The target is hydroxyacylglutathione hydrolase GloC.

Target sequence: MITLDAYTGHVSPGSNPQQRAVPGARIVKMSVGQMDNNAYLVQDTATGSSLLIDAANEPERLLELIGQQAAGRLELIITTHQHADHWFGLEKVVAGTSAATAAHELDAEPLPVTPDRLLAEGDTVQVGELTLGAVHLRGHTPGSVALVLTDGAGQVHLFTGDSLFPGGVGRTTTPADFDSLYGDVTTKLFDRFPDETIVYPGHGDDTTLGAERPHLGEWRERGW

Starting nanobody binder (VHH), numbered sequentially along the chain: EVQLVESGGGLVQPGGSLRLSCAASGVTSSSSLMGWFRQAPGKGREFVATHFRTRDDGRTNYADSVKGRFTISRDNAGNSVYLQMNSLRAEDTAVYYCLFIPLDSLRPPGYEQYWGQGTQVTVSS

Predicted structure:
């Protein structure tokens, strides 16, 4: 039985998952594997319908969490991008649930399962009464997506995978990829959402757009 | 620049053995994940085995379909990974890809991942 701790936004390998309730939704954050990957269970509180963002590792722990918290109502598993550390557990979690799978077309080929659904810029995902929007962010990988949840009070929650972290955008291999990622992150996230928007990255601690926005010029000049 | 060179694939009869090698050059990280994935025609890229090297020695993980038949290992320098494949079966036929993830300290987080070009393993009578 997995113990859920009160939410701080700081989880680490081996620690208990943390949960928070927001209007209309419950968000569970869990660090899985030795690469400190964050998996997120997002649940519609009206129906219990749930999705999982990044079945990254420790599939037995993920399946125990899903069985305990979603009770047969996991509808969708989203893979944010093609890097293997975000899907090491995907095949086993799919086999242990009835959930459909989704990812962006450009990142689908290396995945261990063919996505049931291909996500594109502006697509929406319905889970119970929750609607999450997909945002295509190019540069860390060709088909990275962020997921946008607006809760019942209008608070925006961004699940950014490895595209945006406290202190910068995700790692890129060429200057052109950095320019692409920086451009997409600034125009599609920072320009679109307010300072109080919460960012849930693929590794490590949460941040807000407001905490990061003053540093965008520094990031551009730094080139990473 | 990081380069991966895979070798050791080939044609083998059922019940036979092969040893795959993958050497990473252009990197000196002391901690890394290396591993093998495979892809048969019309299928997704399947996990086979990984070796996660840290200061506490390596940890290995295997797909259930290969446990007891395949063994992953690393050289002392940690930049080469090997896959000993015994008791090969027709379903092991695939292109085998080497994965290398150096575990450098990054700001912000995010790991570069490198894949080899693949080496064909064909198990046929």
């Amino acid at each position: 039985m997995i113990t859920l701790d009160a939410y701080t936004g700081h989880v680490s390998p081996g620690s208990n998952p943390q949960q928070r309730a927001v209007p209309g939704a419950r968000i569970v954050k869990m660090s899985v594997g030795q690469m400190d990957n964050n998996a997120y269970l997002v649940q519609d509180t009206a129906t219990g319908s749930s999705l999982l963002i990044d079945a990254a590792n420790e599939p037995e722990r993920l399946l125990e969490l899903i069985g305990q918290q979603a009770a047969g109502r996991l509808e969708l598993i989203i893979t944010t991008h093609q890097h293997a550390d975000h899907w090491f557990g995907l095949e086993k979690v799919v086999a242990g649930t009835s959930a459909a799978t989704a990812a962006h077309e450009l990142d689908a080929e290396p995945l261990p399962v063919t996505p049931d659904r291909l996500l594109a810029e502006g697509d929406t995902v319905q889970v119970g009464e929750l609607t999450l929007g997909a945002v295509h962010l190019r540069g860390h990988t060709p088909g990275s997506v962020a997921l946008v949840l607006t809760d019942g009070a209008g608070q925006v929650h961004l699940f950014t995978g490895d595209s945006l972290f406290p202190g910068g955008v995700g790692r890129t291999t060429t200057p052109a990829d950095f320019d692409s990622l920086y451009g997409d992150v600034t125009t599609k996230l920072f320009d679109r959402f307010p300072d109080e928007t919460i960012v849930y990255p693929g590794h490590g601690d949460d941040t807000t757009l407001g905490a990061e926005r003053p540093h965008l010029g520094e990031w551009r000049e730094r080139g990473w | 620049e990081v380069q991966l060179v895979e070798s050791g694939g080939g044609l083998v009869q059922p019940g036979g053995s092969l040893r795959l090698s993958c050497a990473a050059s252009g990197v000196t990280s002391s901690s890394s994940l290396m591993g093998w994935f495979r892809q048969a025609p019309g299928k997704g890229r399947e996990f086979v085995a990984t070796h996660f090297r840290t200061r506490d020695d390596g940890r290995t993980n295997y797909a259930d379909s290969v446990k007891g038949r395949f063994t992953i290992s690393r050289d002392n320098a940690g930049n080469s990974v090997y896959l000993q494949m015994n008791s090969l079966r027709a379903e092991d036929t695939a292109v085998y890809y080497c994965l290398f993830i150096p575990l450098d300290s990054l700001r912000p987080p995010g790991y570069e991942q490198y894949w080899g070009q693949g080496t064909q393993v064909t198990v046929s009578s």

Every structure and outcome here reflects a computer prediction of the interface rather than a laboratory measurement.

## Trial 1

The starting binder receives F52Y in CDR2 and P108M, P109N and E112L in CDR3, and the modelled interaction gets stronger. Binder P109 lies against target F165 and H203, whereas N109 meets target G170, hydrogen-bonds to the V169 backbone and pairs backbone to backbone with R171. Proline has no backbone NH to donate, so replacing it may help CDR3 bond along this target loop.

Binder M108 gives up proline's contact with target W224 and only grazes F165 and H203. Binder L112 keeps its predecessor's contact with target R171 but trades T173 for T172, and binder Y52 still meets target Q34. No substitution can take sole credit, and all four enter the working design.

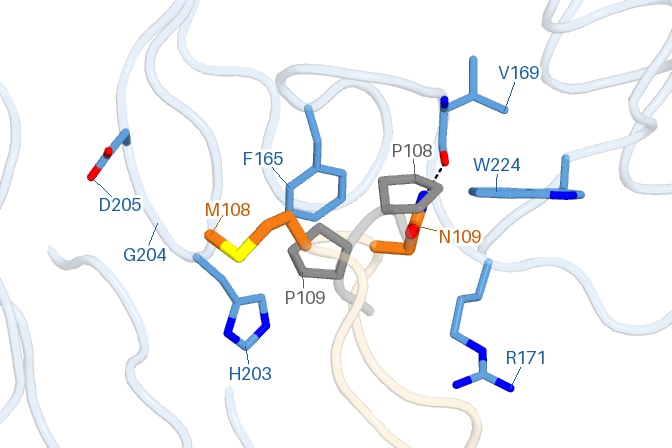
Binder P109N and P108M are shown near target F165, V169, R171, H203 and W224, with old side chains gray, new ones orange and target residues blue. The close-ups each come from a single predicted structure, whose polar contacts are dashed; a bond that most other predictions lack is treated as absent in the text.

## Trial 2

With L33M, L99N, D104S and N109I, predicted affinity is much lower than for the working design. The variant cannot be placed reliably, so only the old contacts offer clues. D104S removes the charge behind a salt bridge to target R171, and N109I leaves a side chain unable to hydrogen-bond to the target V169 backbone. Binder L33 and L99 sit by target F88 and A84 respectively, so a separate, nonpolar patch is altered too. None of these substitutions is kept.

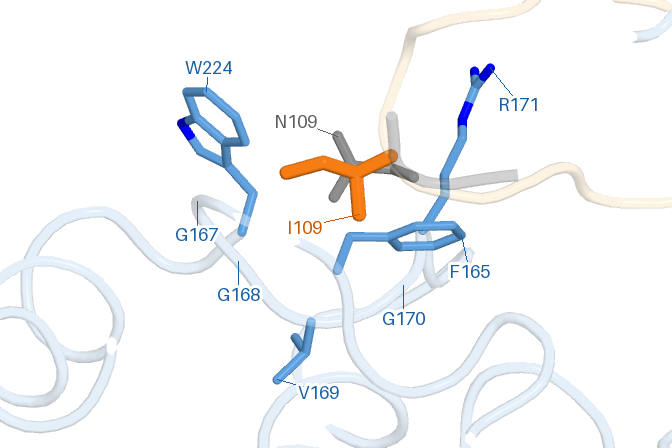
Binder N109I is shown with target F165, V169, G170, R171 and W224.

## Trial 3

R107K and Y111I, both in CDR3, make the modelled interaction much weaker. Binder Y111 rests against target M35 and H203 and makes a backbone hydrogen bond to H83, while I111 only skims target H83, H140 and D162. A short, branched side chain probably cannot fill the space of the ring.

Binder K107 escapes arginine's closeness to the like-charged target R171, but loses the contact with target W224. Binder W115 also parts from target W87. The working design is unchanged.

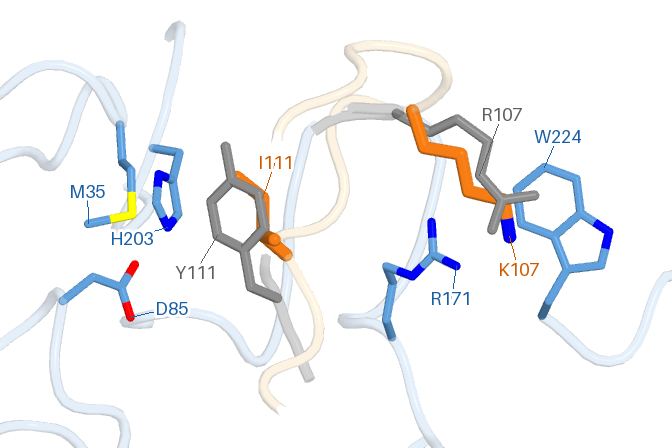
Binder Y111I and R107K appear with target M35, D85, R171, H203 and W224.

## Trial 4

Combining I101T and N109L lowers predicted affinity. Binder I101 makes a hydrophobic contact with target M35 that the smaller, more polar threonine hardly maintains. Binder L109 retains the backbone pairing with target R171 and settles against F165, G168 and W224, but lacks asparagine's hydrogen bond to V169. Elsewhere, binder R107 and W115 lose their respective contacts with target W224 and W87. The new nonpolar packing apparently does not cover these losses, and the pair is dropped.

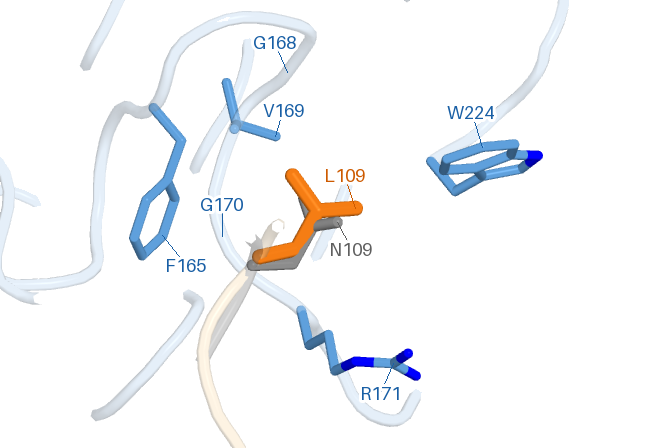
Binder N109L is shown among target F165, G168, V169, R171 and W224.

## Trial 5

The substitutions are L33F, Y52F, L103V and Y111A, and the modelled interaction gets far weaker. In CDR1, binder F33 keeps target F88 and adds M35, while binder F52 still meets target Q34. The losses lie mostly in CDR3: binder A111 makes only glancing contacts in place of tyrosine's packing with target M35 and H203, and binder V103 loses a faint contact with M35. Framework R45 also loses its backbone hydrogen bond to target L111. Removing the ring is a plausible main cause, though it is not isolated. The set is discarded.

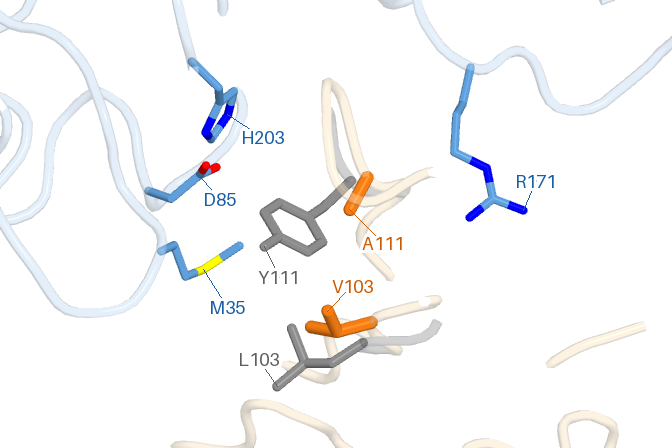
Binder Y111A and L103V are drawn with target M35, D85, R171 and H203.

## Trial 6

Predicted affinity is much lower with I101A, Y111W and L112F. No dependable arrangement of the complex emerges. In the working design, binder I101 and Y111 both lean on target M35, and binder L112 lies against target R171 and T172. Alanine may leave a gap while the larger rings crowd their surroundings, but this is conjecture. The working design stays.

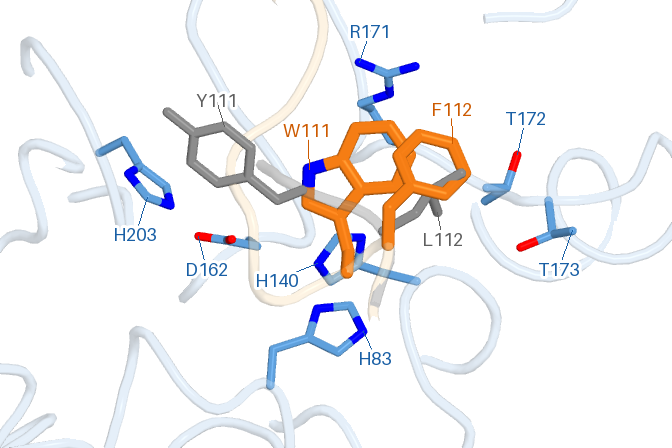
Binder Y111W and L112F are overlaid on the earlier design's pose near target H83, H140, R171, T172 and H203.

## Trial 7

Y52D, R107Y and G110Y together weaken the modelled interaction greatly, and the binder's placement becomes uncertain. Binder G110 sits just within reach of target H140, D162, F165, R171 and H203, which suggests little room for a tyrosine. The other substitutions replace side chains that contact target Q34 and W224, and could also contribute. Nothing carries forward.

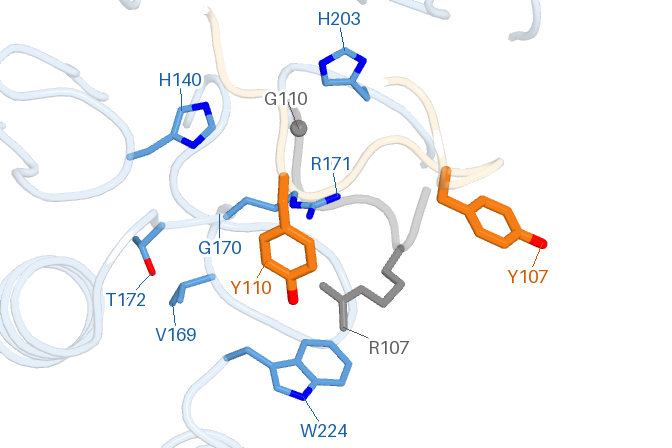
Binder G110Y and R107Y are laid onto the earlier design's pose beside target H140, G170, R171, H203 and W224.

## Trial 8

With L103I and Q113S in CDR3, predicted affinity is higher. Binder I103 sits against target M35, which leucine only brushes. Binder S113 keeps glutamine's contact with target H83 and its hydrogen bond to the A84 backbone, but gives up the bond to D85.

Nearby, binder L99 closes onto target A84 and binder G110 gains a backbone hydrogen bond to target R171, although binder L112 leaves target T172. The pair may let CDR3 seat more closely, outweighing the lost contacts. Both substitutions join the working design.

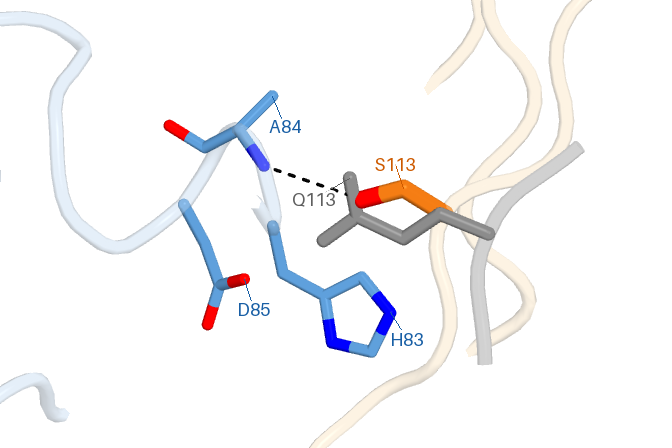
Binder Q113S is shown beside target H83, A84 and D85.

## Trial 9

D57G, I101M, Y111H and S113D give a weaker modelled interaction. Binder G57 loses aspartate's hydrogen bond to target Q34. Binder H111 keeps target M35 and the backbone bond to H83, but no longer reaches H203. Binder D113 preserves serine's contacts, though its negative charge may be unwelcome near target D85.

Binder M101 adds target D85 to its M35 contact, but the binder L99 and G110 contacts gained in trial 8 disappear. The variant is set aside.

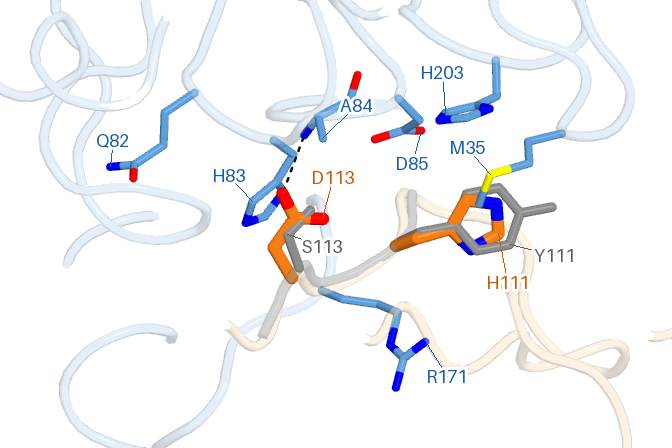
Binder Y111H and S113D appear with target M35, H83, A84, D85 and H203.

## Trial 10

S31N in CDR1, G58D in CDR2 and M108P in CDR3 raise predicted affinity. Binder positions 31 and 58 have no consistent contact with the target before or after. Position 108, now back to its starting proline, merely exchanges a light touch on target F165 for one on R171. The contacts do not explain the gain, although proline might help by stiffening the loop. All three substitutions pass into the working design.

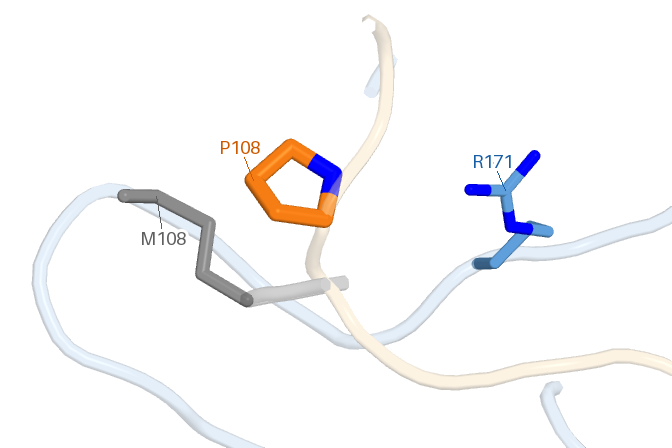
Binder M108P is shown near target R171, with the old binder laid onto the new pose.

## Trial 11

After D57S, D104N and Y111S, the modelled interaction is far weaker. Binder N104 is similar in shape to aspartate but neutral, and loses both the salt bridge and the backbone hydrogen bond to target R171. Binder S111 hydrogen-bonds with target H83, H140 and D85, yet gives up the ring's packing with M35 and H203.

Binder S57 loses a marginal contact with target Q34. At target R171, binder N109 gains packing while binder G110 loses its bond. The new polar contacts seem a poor exchange for the charge and the ring, and none of the substitutions is retained.

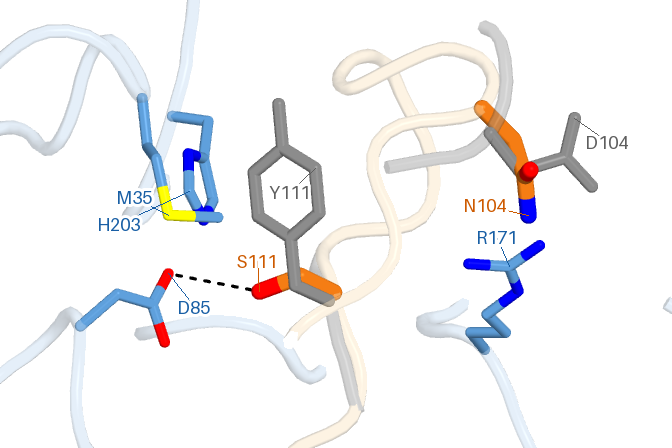
Binder Y111S and D104N are drawn with target M35, D85, R171 and H203.

## Trial 12

This trial combines D57N, L99I and I103L, and predicted affinity is much lower. Binder L99 fits against target A84 and F88, both in helical structure, whereas I99 only grazes A84. Isoleucine branches closer to the backbone, which may suit this surface less well.

Binder N57 remains marginal at target Q34, and binder L103 and L112 actually gain contacts with target M35 and T173 respectively. Position 99 is thus the visible loss, though it only partly explains so large a drop. The working design stands.

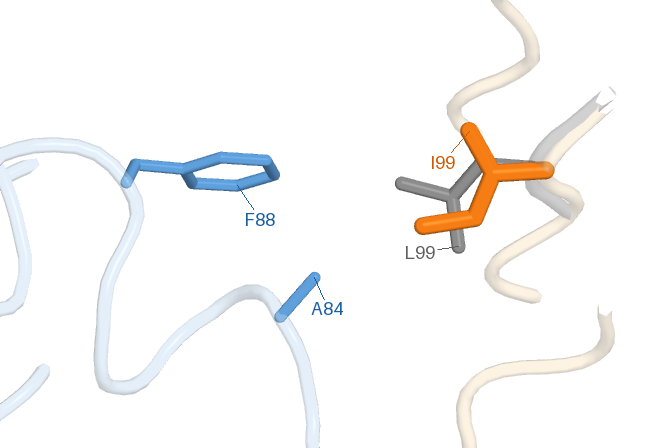
Binder L99I is shown with target A84 and F88.

## Trial 13

I101K, R107K, L112E and S113Y leave the modelled interaction much weaker, with no trustworthy placement of the binder. Judging from the old contacts, binder K101 would bring a charge to the nonpolar target M35, and binder Y113 could crowd target H83 and A84. The other substitutions alter binder R107 and L112, both of which lie against target R171. Their separate effects are unknown, and all four are dropped.

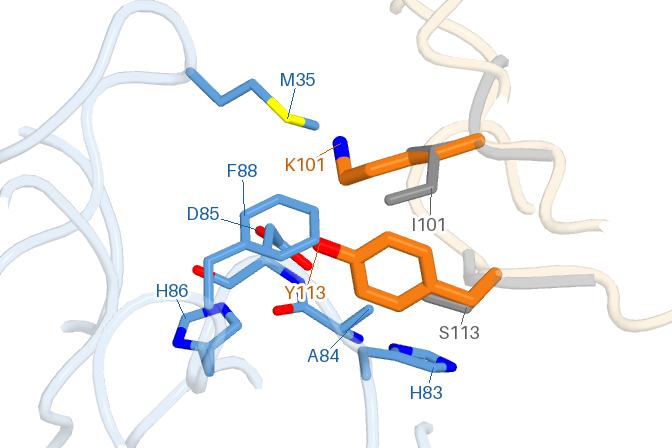
Binder S113Y and I101K are overlaid on the earlier design's pose near target M35, H83, A84, D85 and F88.

## Trial 14

Pairing L99M with Y111H lowers predicted affinity sharply. Binder M99 holds target F88 but loses A84. As in trial 9, binder H111 retains target M35 and H83 while losing H203, and binder G110 loses its backbone bond to target R171. New contacts from binder L33 to target M35 and from binder I101 to target D85 do not compensate. The repeated pattern suggests that histidine's smaller ring is an incomplete replacement for tyrosine, though M99 may share the blame. Neither substitution is kept.

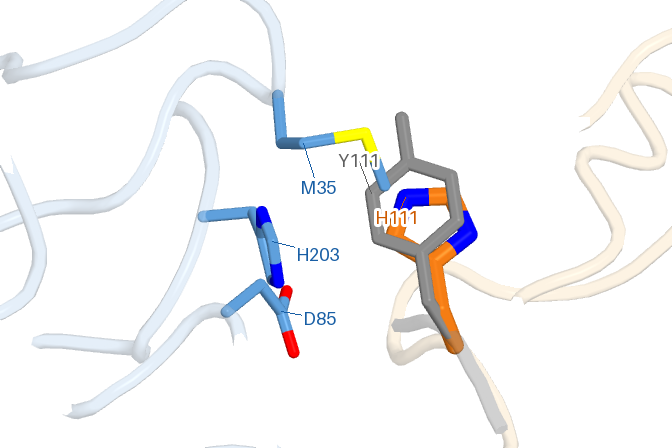
Binder Y111H appears with target M35, D85 and H203.

## Trial 15

With Y52K, I101K and Y111H, the modelled interaction gets much weaker. The complex is too uncertain for new contacts to be read. All three original binder residues touch target M35, so surrounding that methionine with charged or polar groups plausibly breaks up a hydrophobic cluster. The working design is unchanged.

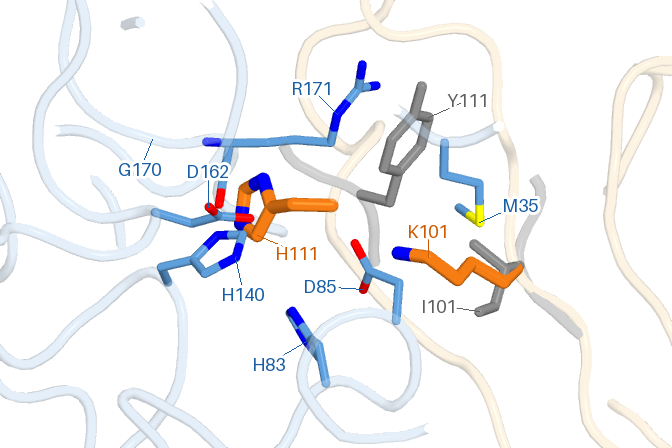
Binder Y111H and I101K are laid onto the earlier design's pose with target M35, H83, D85, H140 and R171.

## What the predictions favor

The best design overall is the working design from trial 10. It differs from the start by S31N, F52Y, G58D, L103I, P109N, E112L and Q113S, with much higher predicted affinity and a confidently modelled interface.

Final sequence: EVQLVESGGGLVQPGGSLRLSCAASGVTSSNSLMGWFRQAPGKGREFVATHYRTRDDDRTNYADSVKGRFTISRDNAGNSVYLQMNSLRAEDTAVYYCLFIPIDSLRPNGYLSYWGQGTQVTVSS

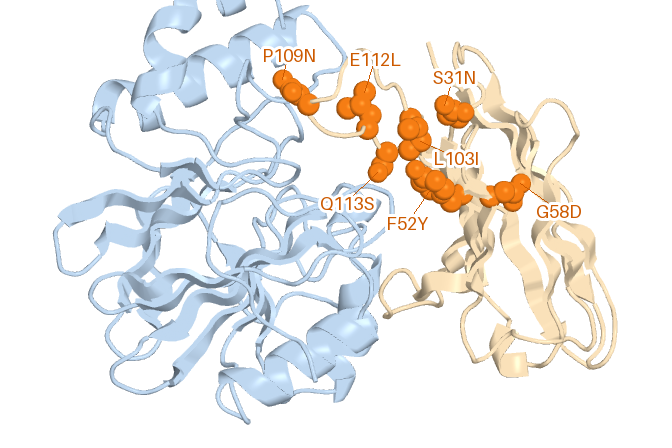
The whole final complex is shown with the target pale blue, the binder pale orange and side chains that differ from the start as orange spheres.

Because substitutions always come in groups, preferences at single positions are inferences. The predictions favor a CDR3 that follows the target loop around R171. Binder D104 supplies a negative charge, R107 and L112 supply packing, and N109 and G110 supply hydrogen bonds, with asparagine also reaching the target V169 backbone.

They also favor nonpolar and aromatic cover for target M35, provided by binder Y52, I101 and Y111. Tyrosine at 111 spans target M35 and H203, and every variant replacing it has lower predicted affinity. Binder L99 suits target A84 and F88, while a small, neutral hydrogen-bonding residue at binder 113 suits target H83 and A84. Outside CDR3, binder L33, F37 and W115 cover the aromatic patch of target W87 and F88, and binder R45 forms a salt bridge with target E109.

The predictions disfavor sets of substitutions that put charge beside target M35, neutralize binder D104, add bulky rings at binder 110 or 113, make binder 109 aliphatic, or replace binder L99 or Y111, even with chemically similar residues.